The binder covers a mostly helical surface on a putative ankyrin repeat protein from Smittium culicis. Aromatic and aliphatic side chains fill the middle of this surface, and polar and charged residues line its edges. The design is a minibinder of 63 residues that lays two helices and its N-terminal loop across the patch. Every structure here is computed, and every effect on binding is a prediction rather than a measurement.

Target sequence: MALILKIEKFSLSELNKFLLKACSSGRLEIVKEIVKAGAEIDHNKNLPIAKACKSGSFELVSWLHSNGADLIDPKSKCFYYSCSSHNFGLVVLMTSYGYKLTKGHNEYYKNCVSVFTKLDKH

Starting binder: SLFGIPLEEASVEDFDIMLRIARSARRNLREQGEPPEFLREVERMIRIVERYRRRAERRAAAQ

This is the structural model for those sequences.
């Protein structure tokens, strides 16, 4: 790891900035490269996975969680970003890992559900 | 799309992954007892995904 950082021309701070941008764009393969180069997956209290939730990329969110990010941290914006990306599957994924929903959450996920319920009609 | 995958294009394997996640969510919500509205939507999602999975199985078998 130390050798990789010395070979790479980017500081840890720069790598963490690149990580946030790649997560915001949902670009899993680029995220993998940045993490391999030494970026902190859970940087800034799991901000990378929260940005991935906002991108709506299920594959990226799943990968980040499997590699050390905390998708269900109650202090993070993952729930609200998942709702803003209209991705009901991300909200379901969060609950599959034990994220606790309350009545205060009801108004946020209903918009995600409306698109999905059209499929059930036929 | 549900998990970023168009349901009409997803494979049987894709649906199995979706169902594993949805069924785990259903289990957790049943154990919590709240919120009942979200639990109903997860149960609805499972029914829809199961229907699409059967369609995908039939398409694969017809080849």
């Amino acid at each position: 790891m130390a050798l990789i950082l010395k070979i790479e021309k980017f500081s840890l701070s720069e790598l963490n900035k690149f990580l946030l941008k790649a997560c915001s764009s949902g670009r899993l393969e680029i995220v993998k490269e940045i993490v391999k180069a030494g970026a902190e997956i859970d940087h800034n209290k799991n901000l990378p996975i929260a940005k991935a939730c906002k991108s709506g990329s299920f594959e990226l969110v799943s990968w980040l969680h499997s590699n050390g990010a905390d998708l269900i941290d109650p202090k993070s914006k993952c729930f609200y970003y998942s709702c803003s990306s209209h991705n009901f599957g991300l909200v379901v994924l969060m609950t599959s890992y034990g994220y606790k929903l309350t009545k205060g959450h009801n108004e946020y996920y209903k918009n995600c559900v409306s698109v999905f319920t059209k499929l059930d009609k036929h | 799309s549900l998990f970023g995958i168009p349901l009409e294009e997803a494979s049987v394997e894709d649906f199995d992954i979706m169902l594993r996640i949805a069924r785990s969510a259903r289990r957790n919500l049943r154990e919590q007892g709240e919120p009942p509205e979200f639990l109903r939507e997860v149960e609805r999602m499972i029914r829809i995904v199961e229907r699409y999975r059967r369609r995908a199985e039939r398409r694969a078998a017809a080849q």

At the start, the binder's first helix lies along target V92, L93, T95 and S96, and its second runs from target L101 and Y109 past F88 to F116 and D120. Each mutant carries one substitution and is compared with the current lead, the best design so far.

## Mutant 1: position 35

Binder P35 sits in the loop between the helices, resting against target L101. What does P to N at position 35 do to binding?

Result: It is predicted to strengthen binding greatly, and this mutant becomes the current lead. N35 stays against L101 and hydrogen bonds to the backbone of target L101 and T102, as well as to N106. Binder E37 also gains a hydrogen bond to N106, while binder F38 loses contact with target V92. Proline cannot donate hydrogen bonds, so the gain probably comes from an amide pairing with polar groups that the ring could not satisfy.

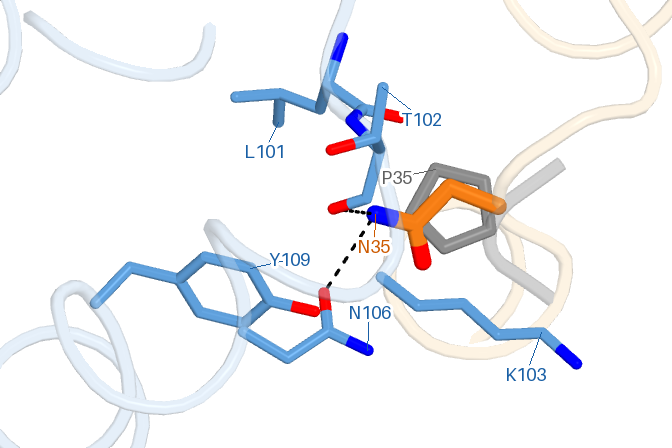
P to N at position 35 near target L101, T102 and N106, with the old side chain gray, the new one orange and target residues blue. Each close-up shows one of several predicted models, with close polar atoms joined by dashes; the description keeps to bonds found in a majority of the models.

## Mutant 2: position 29

Binder L29, in the first helix, only grazes target T95. Can you predict how L to F at position 29 affects complex formation?

Result: Complex formation is predicted to be disfavoured, so L29 stays. F29 lies against both T95 and L101, and the added contact does not explain the decline. One possibility is that a rigid ring fits awkwardly beside L101, which binder N35 and F38 already touch.

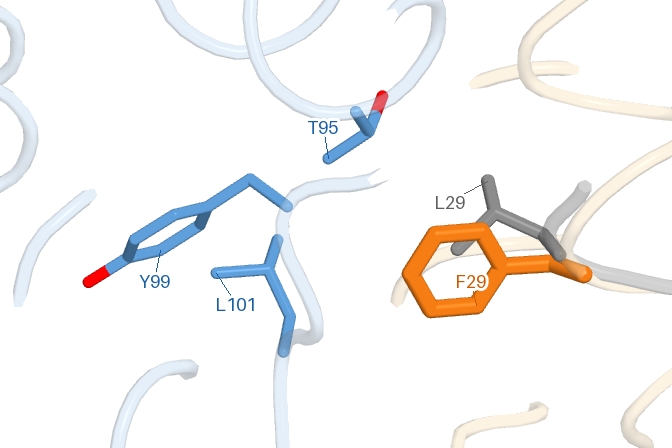
L to F at position 29, with target T95, Y99 and L101.

## Mutant 3: position 38

Binder F38, in the second helix, nestles among target F88, V91, T95, L101 and Y109. Is F to I at position 38 a good idea or a bad one for binding?

Result: A bad idea by this prediction, with a large drop. I38 keeps F88, L101 and Y109, and its backbone hydrogen bonds to Y109, but it no longer reaches V91 or T95. Contacts shift elsewhere too, and binder E37 loses its bond to target N106. The shorter, branched side chain probably underfills a hollow that suits a broad aromatic ring.

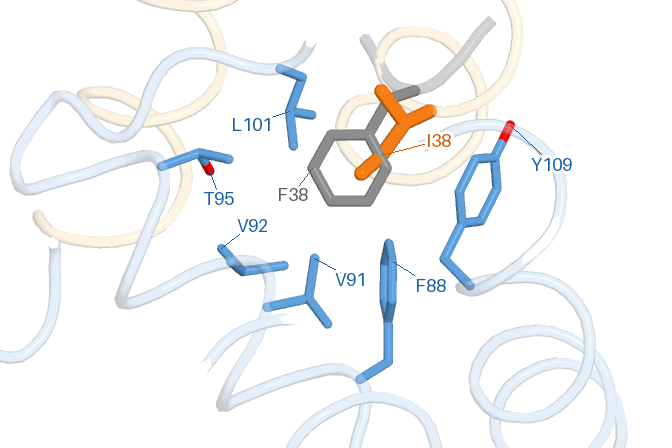
F to I at position 38, among target F88, V91, T95, L101 and Y109.

## Mutant 4: position 35

Binder N35 hydrogen bonds to target N106 and the backbone of L101 and T102. Is the mutant with N to D at position 35 worse at binding than the current lead?

Result: Yes, it is predicted to be far worse. D35 gives up those bonds and instead touches and hydrogen bonds to target Y109. Aspartate is about the size of asparagine, but it is charged and normally only accepts hydrogen bonds. The likely lesson is that this stretch of target backbone needs a donor.

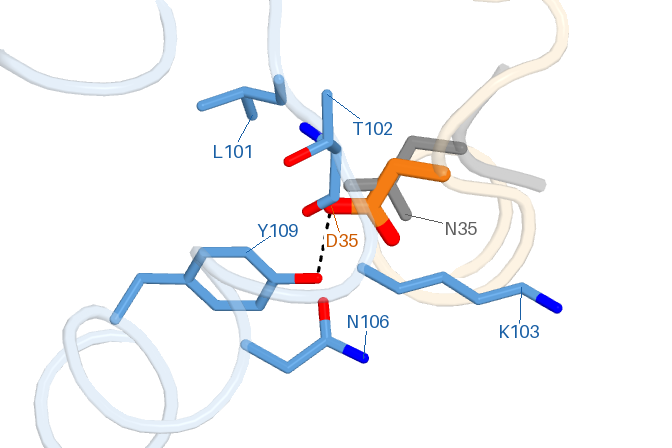
N to D at position 35, with target L101, T102, N106 and Y109.

## Mutant 5: position 41

Binder E41, in the second helix, leans on target V113. What does E to G at position 41 do to binding?

Result: Predicted binding weakens. G41 loses V113 and only brushes target F88. Elsewhere, binder I21 loses target F58 and V92 and binder E37 loses its bond to N106, although other contacts appear. Glycine removes both the acidic group and the carbon chain that covered V113, and it tends to loosen a helix; any of these could contribute.

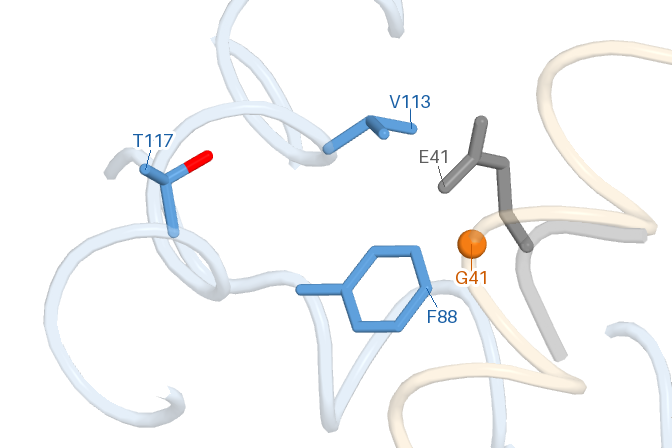
E to G at position 41, beside target F88, V113 and T117.

## Mutant 6: position 21

Binder I21, in the first helix, meets the hydrophobic group of target F58, V92 and L93. How do you expect I to V at position 21 to affect complex formation?

Result: It is predicted to leave complex formation about the same, and the current lead keeps I21. V21 holds V92 and L93 but falls short of F58. Binder R44 also shifts from target T117 toward F116 and a salt bridge with D120. A compact, branched side chain on V92 and L93 seems to be enough here.

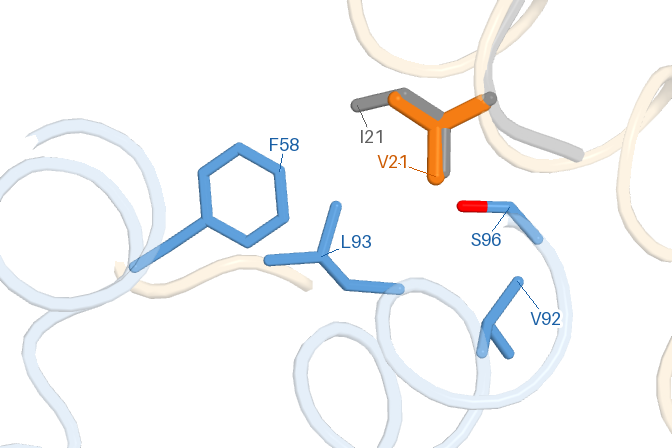
I to V at position 21, with target F58, V92 and L93.

## Mutant 7: position 21

The current lead still has I21 against target F58, V92 and L93. Good idea or bad idea for binding: I to M at position 21?

Result: A bad idea in the prediction, as binding drops. M21 touches the same residues, so its own contacts do not explain the loss. Binder S24 no longer sits snugly against target S96, and R44 shifts as it does with valine. Perhaps the long, flexible methionine seats the helix less well than either branched residue.

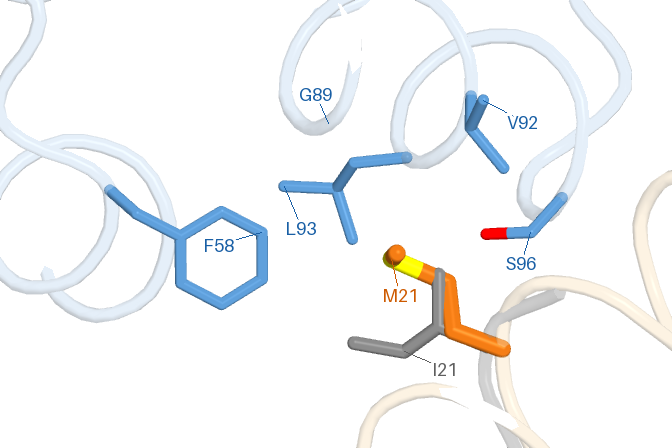
I to M at position 21, with target F58, V92, L93 and S96.

## Mutant 8: position 35

Binder N35 links the loop to target L101, T102 and N106. Does the mutant with N to Q at position 35 bind worse than the current lead?

Result: Yes, the prediction is worse. Q35 retains the bonds to the L101 and T102 backbone, but both it and binder E37 lose their bonds to N106. A salt bridge gained between binder R44 and target D120 does not make up the difference. Glutamine can still donate, which may explain why it costs less than aspartate, but its extra carbon seems to misplace the amide for N106.

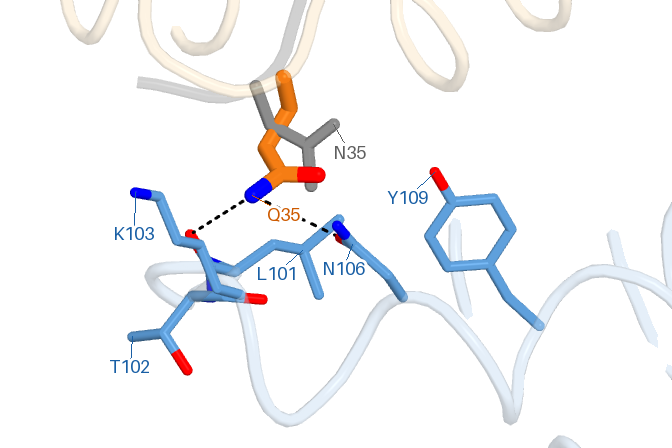
N to Q at position 35, near target L101, T102 and N106.

## Mutant 9: position 2

Binder L2, in the N-terminal loop, rests on target F116. What does L to N at position 2 do to binding?

Result: It is predicted to strengthen binding, and this mutant becomes the current lead, carrying N2 together with N35. N2 makes only glancing contact with target N87, F88, G89 and F116, so the contacts offer no clear explanation. A polar residue may simply suit a position this close to the chain's end, where water is likely to reach it.

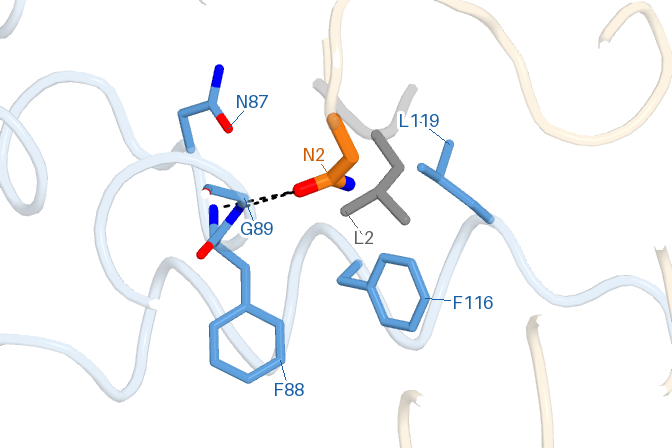
L to N at position 2, with target N87, F88, G89 and F116.

## Mutant 10: position 22

Binder A22, in the first helix, just skims target V92. What would you predict for complex formation with A to I at position 22?

Result: Complex formation is predicted to be strongly disfavoured. The mutant has no reliably modelled placement on the target, so there are no new contacts to read. The likeliest inference is that isoleucine finds too little room, either against V92 or within the binder itself.

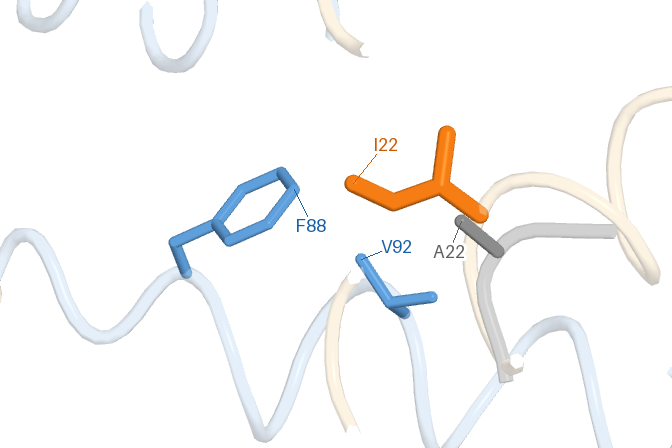
A to I at position 22, near target F88 and V92.

## Mutant 11: position 51

Binder R51, in the second helix, forms a salt bridge with target D120. Is R to K at position 51 a good or bad idea for binding?

Result: Neither, really. Predicted binding holds steady, and R51 stays. K51 makes the same salt bridge, which suggests that a positive charge on a long side chain serves here whichever group carries it.

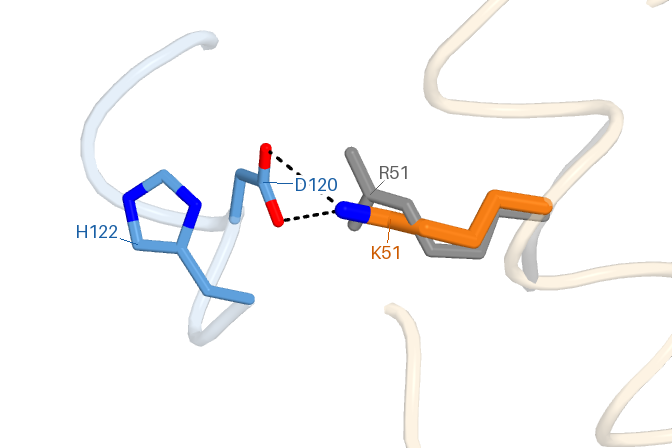
R to K at position 51, with target D120 and H122.

## Mutant 12: position 35

In the current lead, which now includes N2, binder N35 still bonds to target N106 and the backbone of L101 and T102. Is N to Q at position 35 worse for binding in this setting?

Result: Yes, it is again predicted to be worse. Q35 bonds to the L101 backbone but merely touches T102, and neither it nor binder E37 holds N106. Losing N106 in both settings supports the idea that the length of the amide side chain matters.

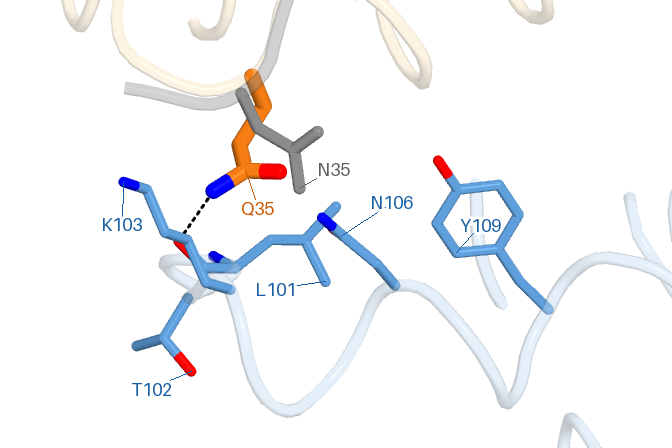
N to Q at position 35 in the binder carrying N2, with target L101, T102 and N106.

## Mutant 13: position 41

Binder E41 still lies against target V113. What does E to K at position 41 do to binding?

Result: Predicted binding weakens sharply, and the modelled complex is too uncertain for its contacts to be trusted. Target K110 is nearby, so the reversed charge may be repelled. That would fit the milder loss with glycine, which removes the negative charge without adding a positive one.

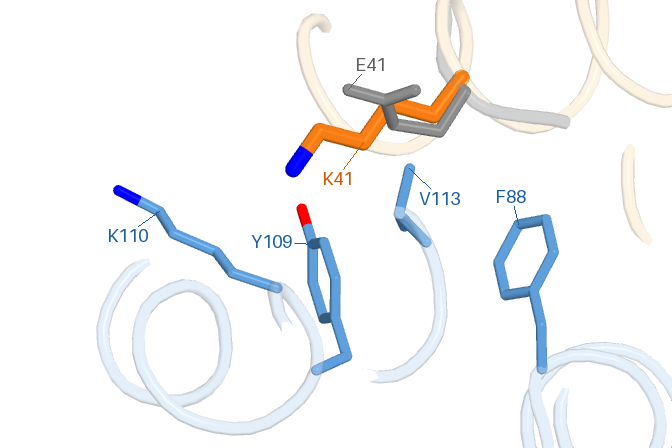
E to K at position 41, laid onto the earlier design's pose beside target F88, Y109, K110 and V113.

## Mutant 14: position 48

Binder I48, in the second helix, sits against target F116 and D120. Can you predict the effect of I to N at position 48 on complex formation?

Result: Complex formation is predicted to be much less favourable. N48 still touches F116 and gains a hydrogen bond to its backbone, but it loses D120, and binder Y52 loses its bond to the backbone of target K121. The new bond probably cannot repay the loss of hydrophobic cover on F116.

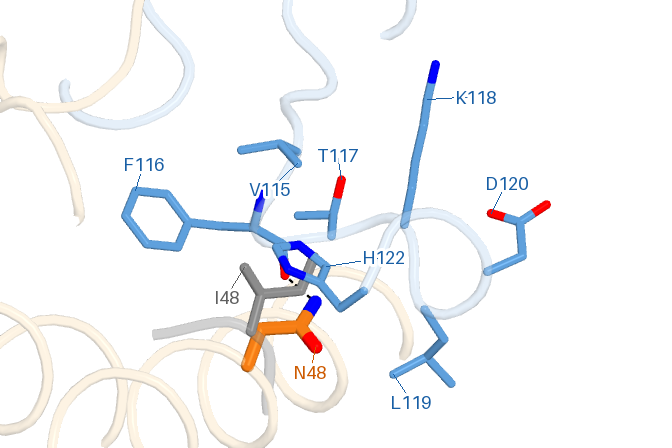
I to N at position 48, with target F116, L119 and D120.

## Mutant 15: position 3

Binder F3, in the N-terminal loop, lies against target F58 and G89. Good idea or bad idea for binding: F to Y at position 3?

Result: A bad idea in the model, with a steep fall in predicted binding. Y3 keeps F58 but loses G89. Binder L7 also leaves target L119, and binder Y52 leaves D120. Glycine lets a ring approach the target's backbone closely, and the added hydroxyl may spoil that fit and displace the loop.

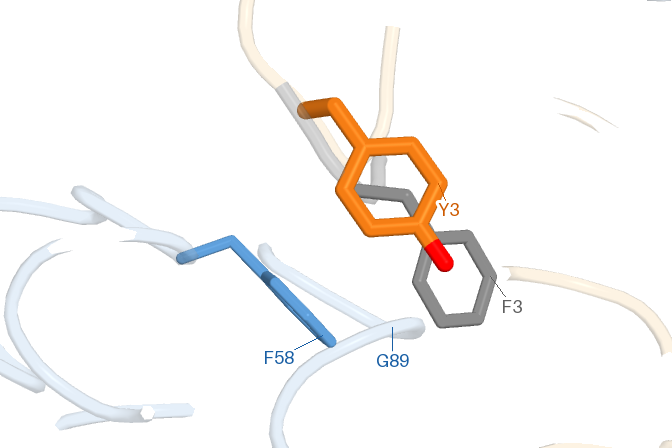
F to Y at position 3, against target F58 and G89.

## Mutant 16: position 52

Binder Y52, in the second helix, rests on target D120 and hydrogen bonds to it and to the K121 backbone. Is the mutant with Y to F at position 52 a worse binder than the current lead?

Result: Yes, it is predicted to be worse. F52 loses those interactions and settles against target L119. Only the hydroxyl has been removed, so its hydrogen bonds are probably what makes tyrosine useful here.

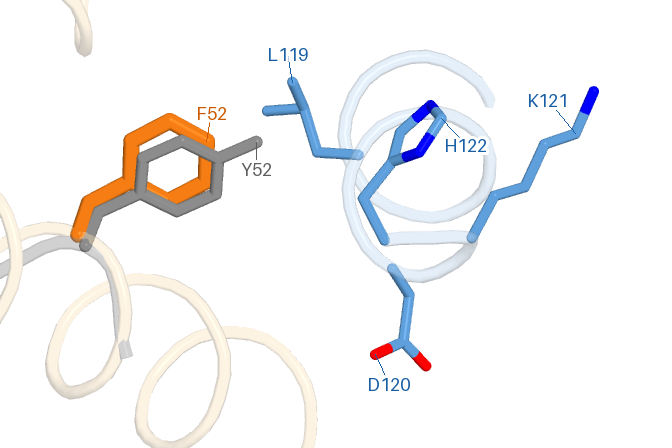
Y to F at position 52, with target L119, D120 and K121.

## Mutant 17: position 52

Binder Y52 remains bonded to target D120 and the backbone of K121. What does Y to R at position 52 do to binding?

Result: It is predicted to weaken binding. R52 touches D120, forms a salt bridge with it and hydrogen bonds to its backbone. However, the K121 bond is gone, and binder L7 loses target L119. Both phenylalanine and arginine miss K121, suggesting that tyrosine's ring and hydroxyl together fit this edge better than either a bare ring or a charge.

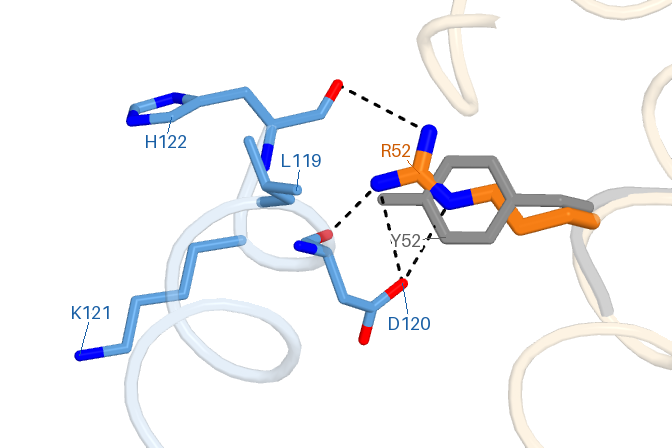
Y to R at position 52, beside target D120, K121 and H122.

## Mutant 18: position 7

Binder L7, in the N-terminal loop, contacts target L119. What do you expect L to Y at position 7 to do to complex formation?

Result: Complex formation is predicted to be disfavoured, so L7 stays. Y7 lies against target F116 instead of L119, and binder Y52 loses its hold on D120 and K121. The larger ring may disturb the neighbouring contacts, making part of the cost indirect.

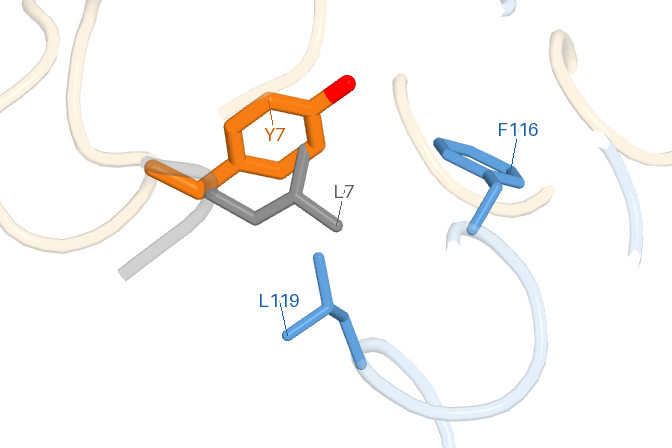
L to Y at position 7, with target F116 and L119.

## What this target wants

The best design overall is mutant 9, which combines P to N at position 35 with L to N at position 2. Its interface is modelled with confidence, and it is predicted to bind far better than the start.

Final binder: SNFGIPLEEASVEDFDIMLRIARSARRNLREQGENPEFLREVERMIRIVERYRRRAERRAAAQ

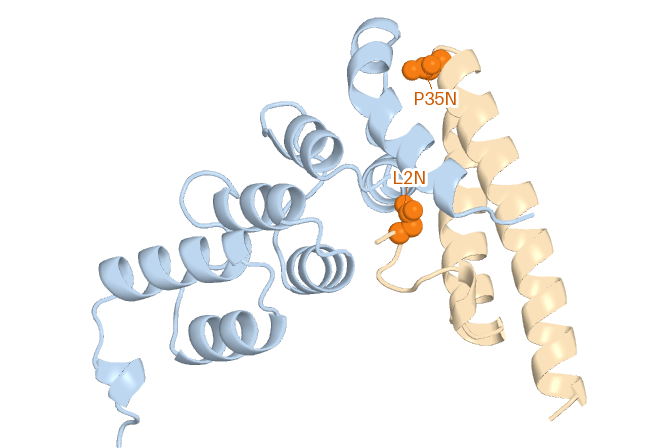
The whole final complex, with the target pale blue, the binder pale orange and the side chains that differ from the start shown as orange spheres.

Across the hydrophobic middle, the predictions favor closely fitted nonpolar side chains. Binder F38 fills the hollow around target F88, V91 and L101, F3 lies on F58 and G89, I48 covers F116, and L7 meets L119. Position 21 takes isoleucine or valine against target V92 and L93. Binder M45 on target F88 and F116, and the bonds from binder S24 and N28 to the target backbone around S96, are present in both the starting and final designs but are untested.

At the edges, the predictions favor well-placed polar groups. Asparagine at binder position 35 pairs with target N106 and the backbone of L101 and T102, with binder E37 also holding N106. Glutamate is preferred at 41, arginine or lysine at 51 pairs with target D120, and tyrosine at 52 links D120 and K121. Position 2 does better with asparagine than leucine, for reasons that remain unclear.

The predictions argue against added bulk at binder positions 7, 22 and 29, a hydroxyl at 3, methionine at 21, a smaller side chain at 38 and a polar one at 48. They also disfavor proline, aspartate or glutamine at 35, glycine or lysine at 41, and phenylalanine or arginine at 52. An extra contact or hydrogen bond is worth little in these models if it unsettles the fit around it.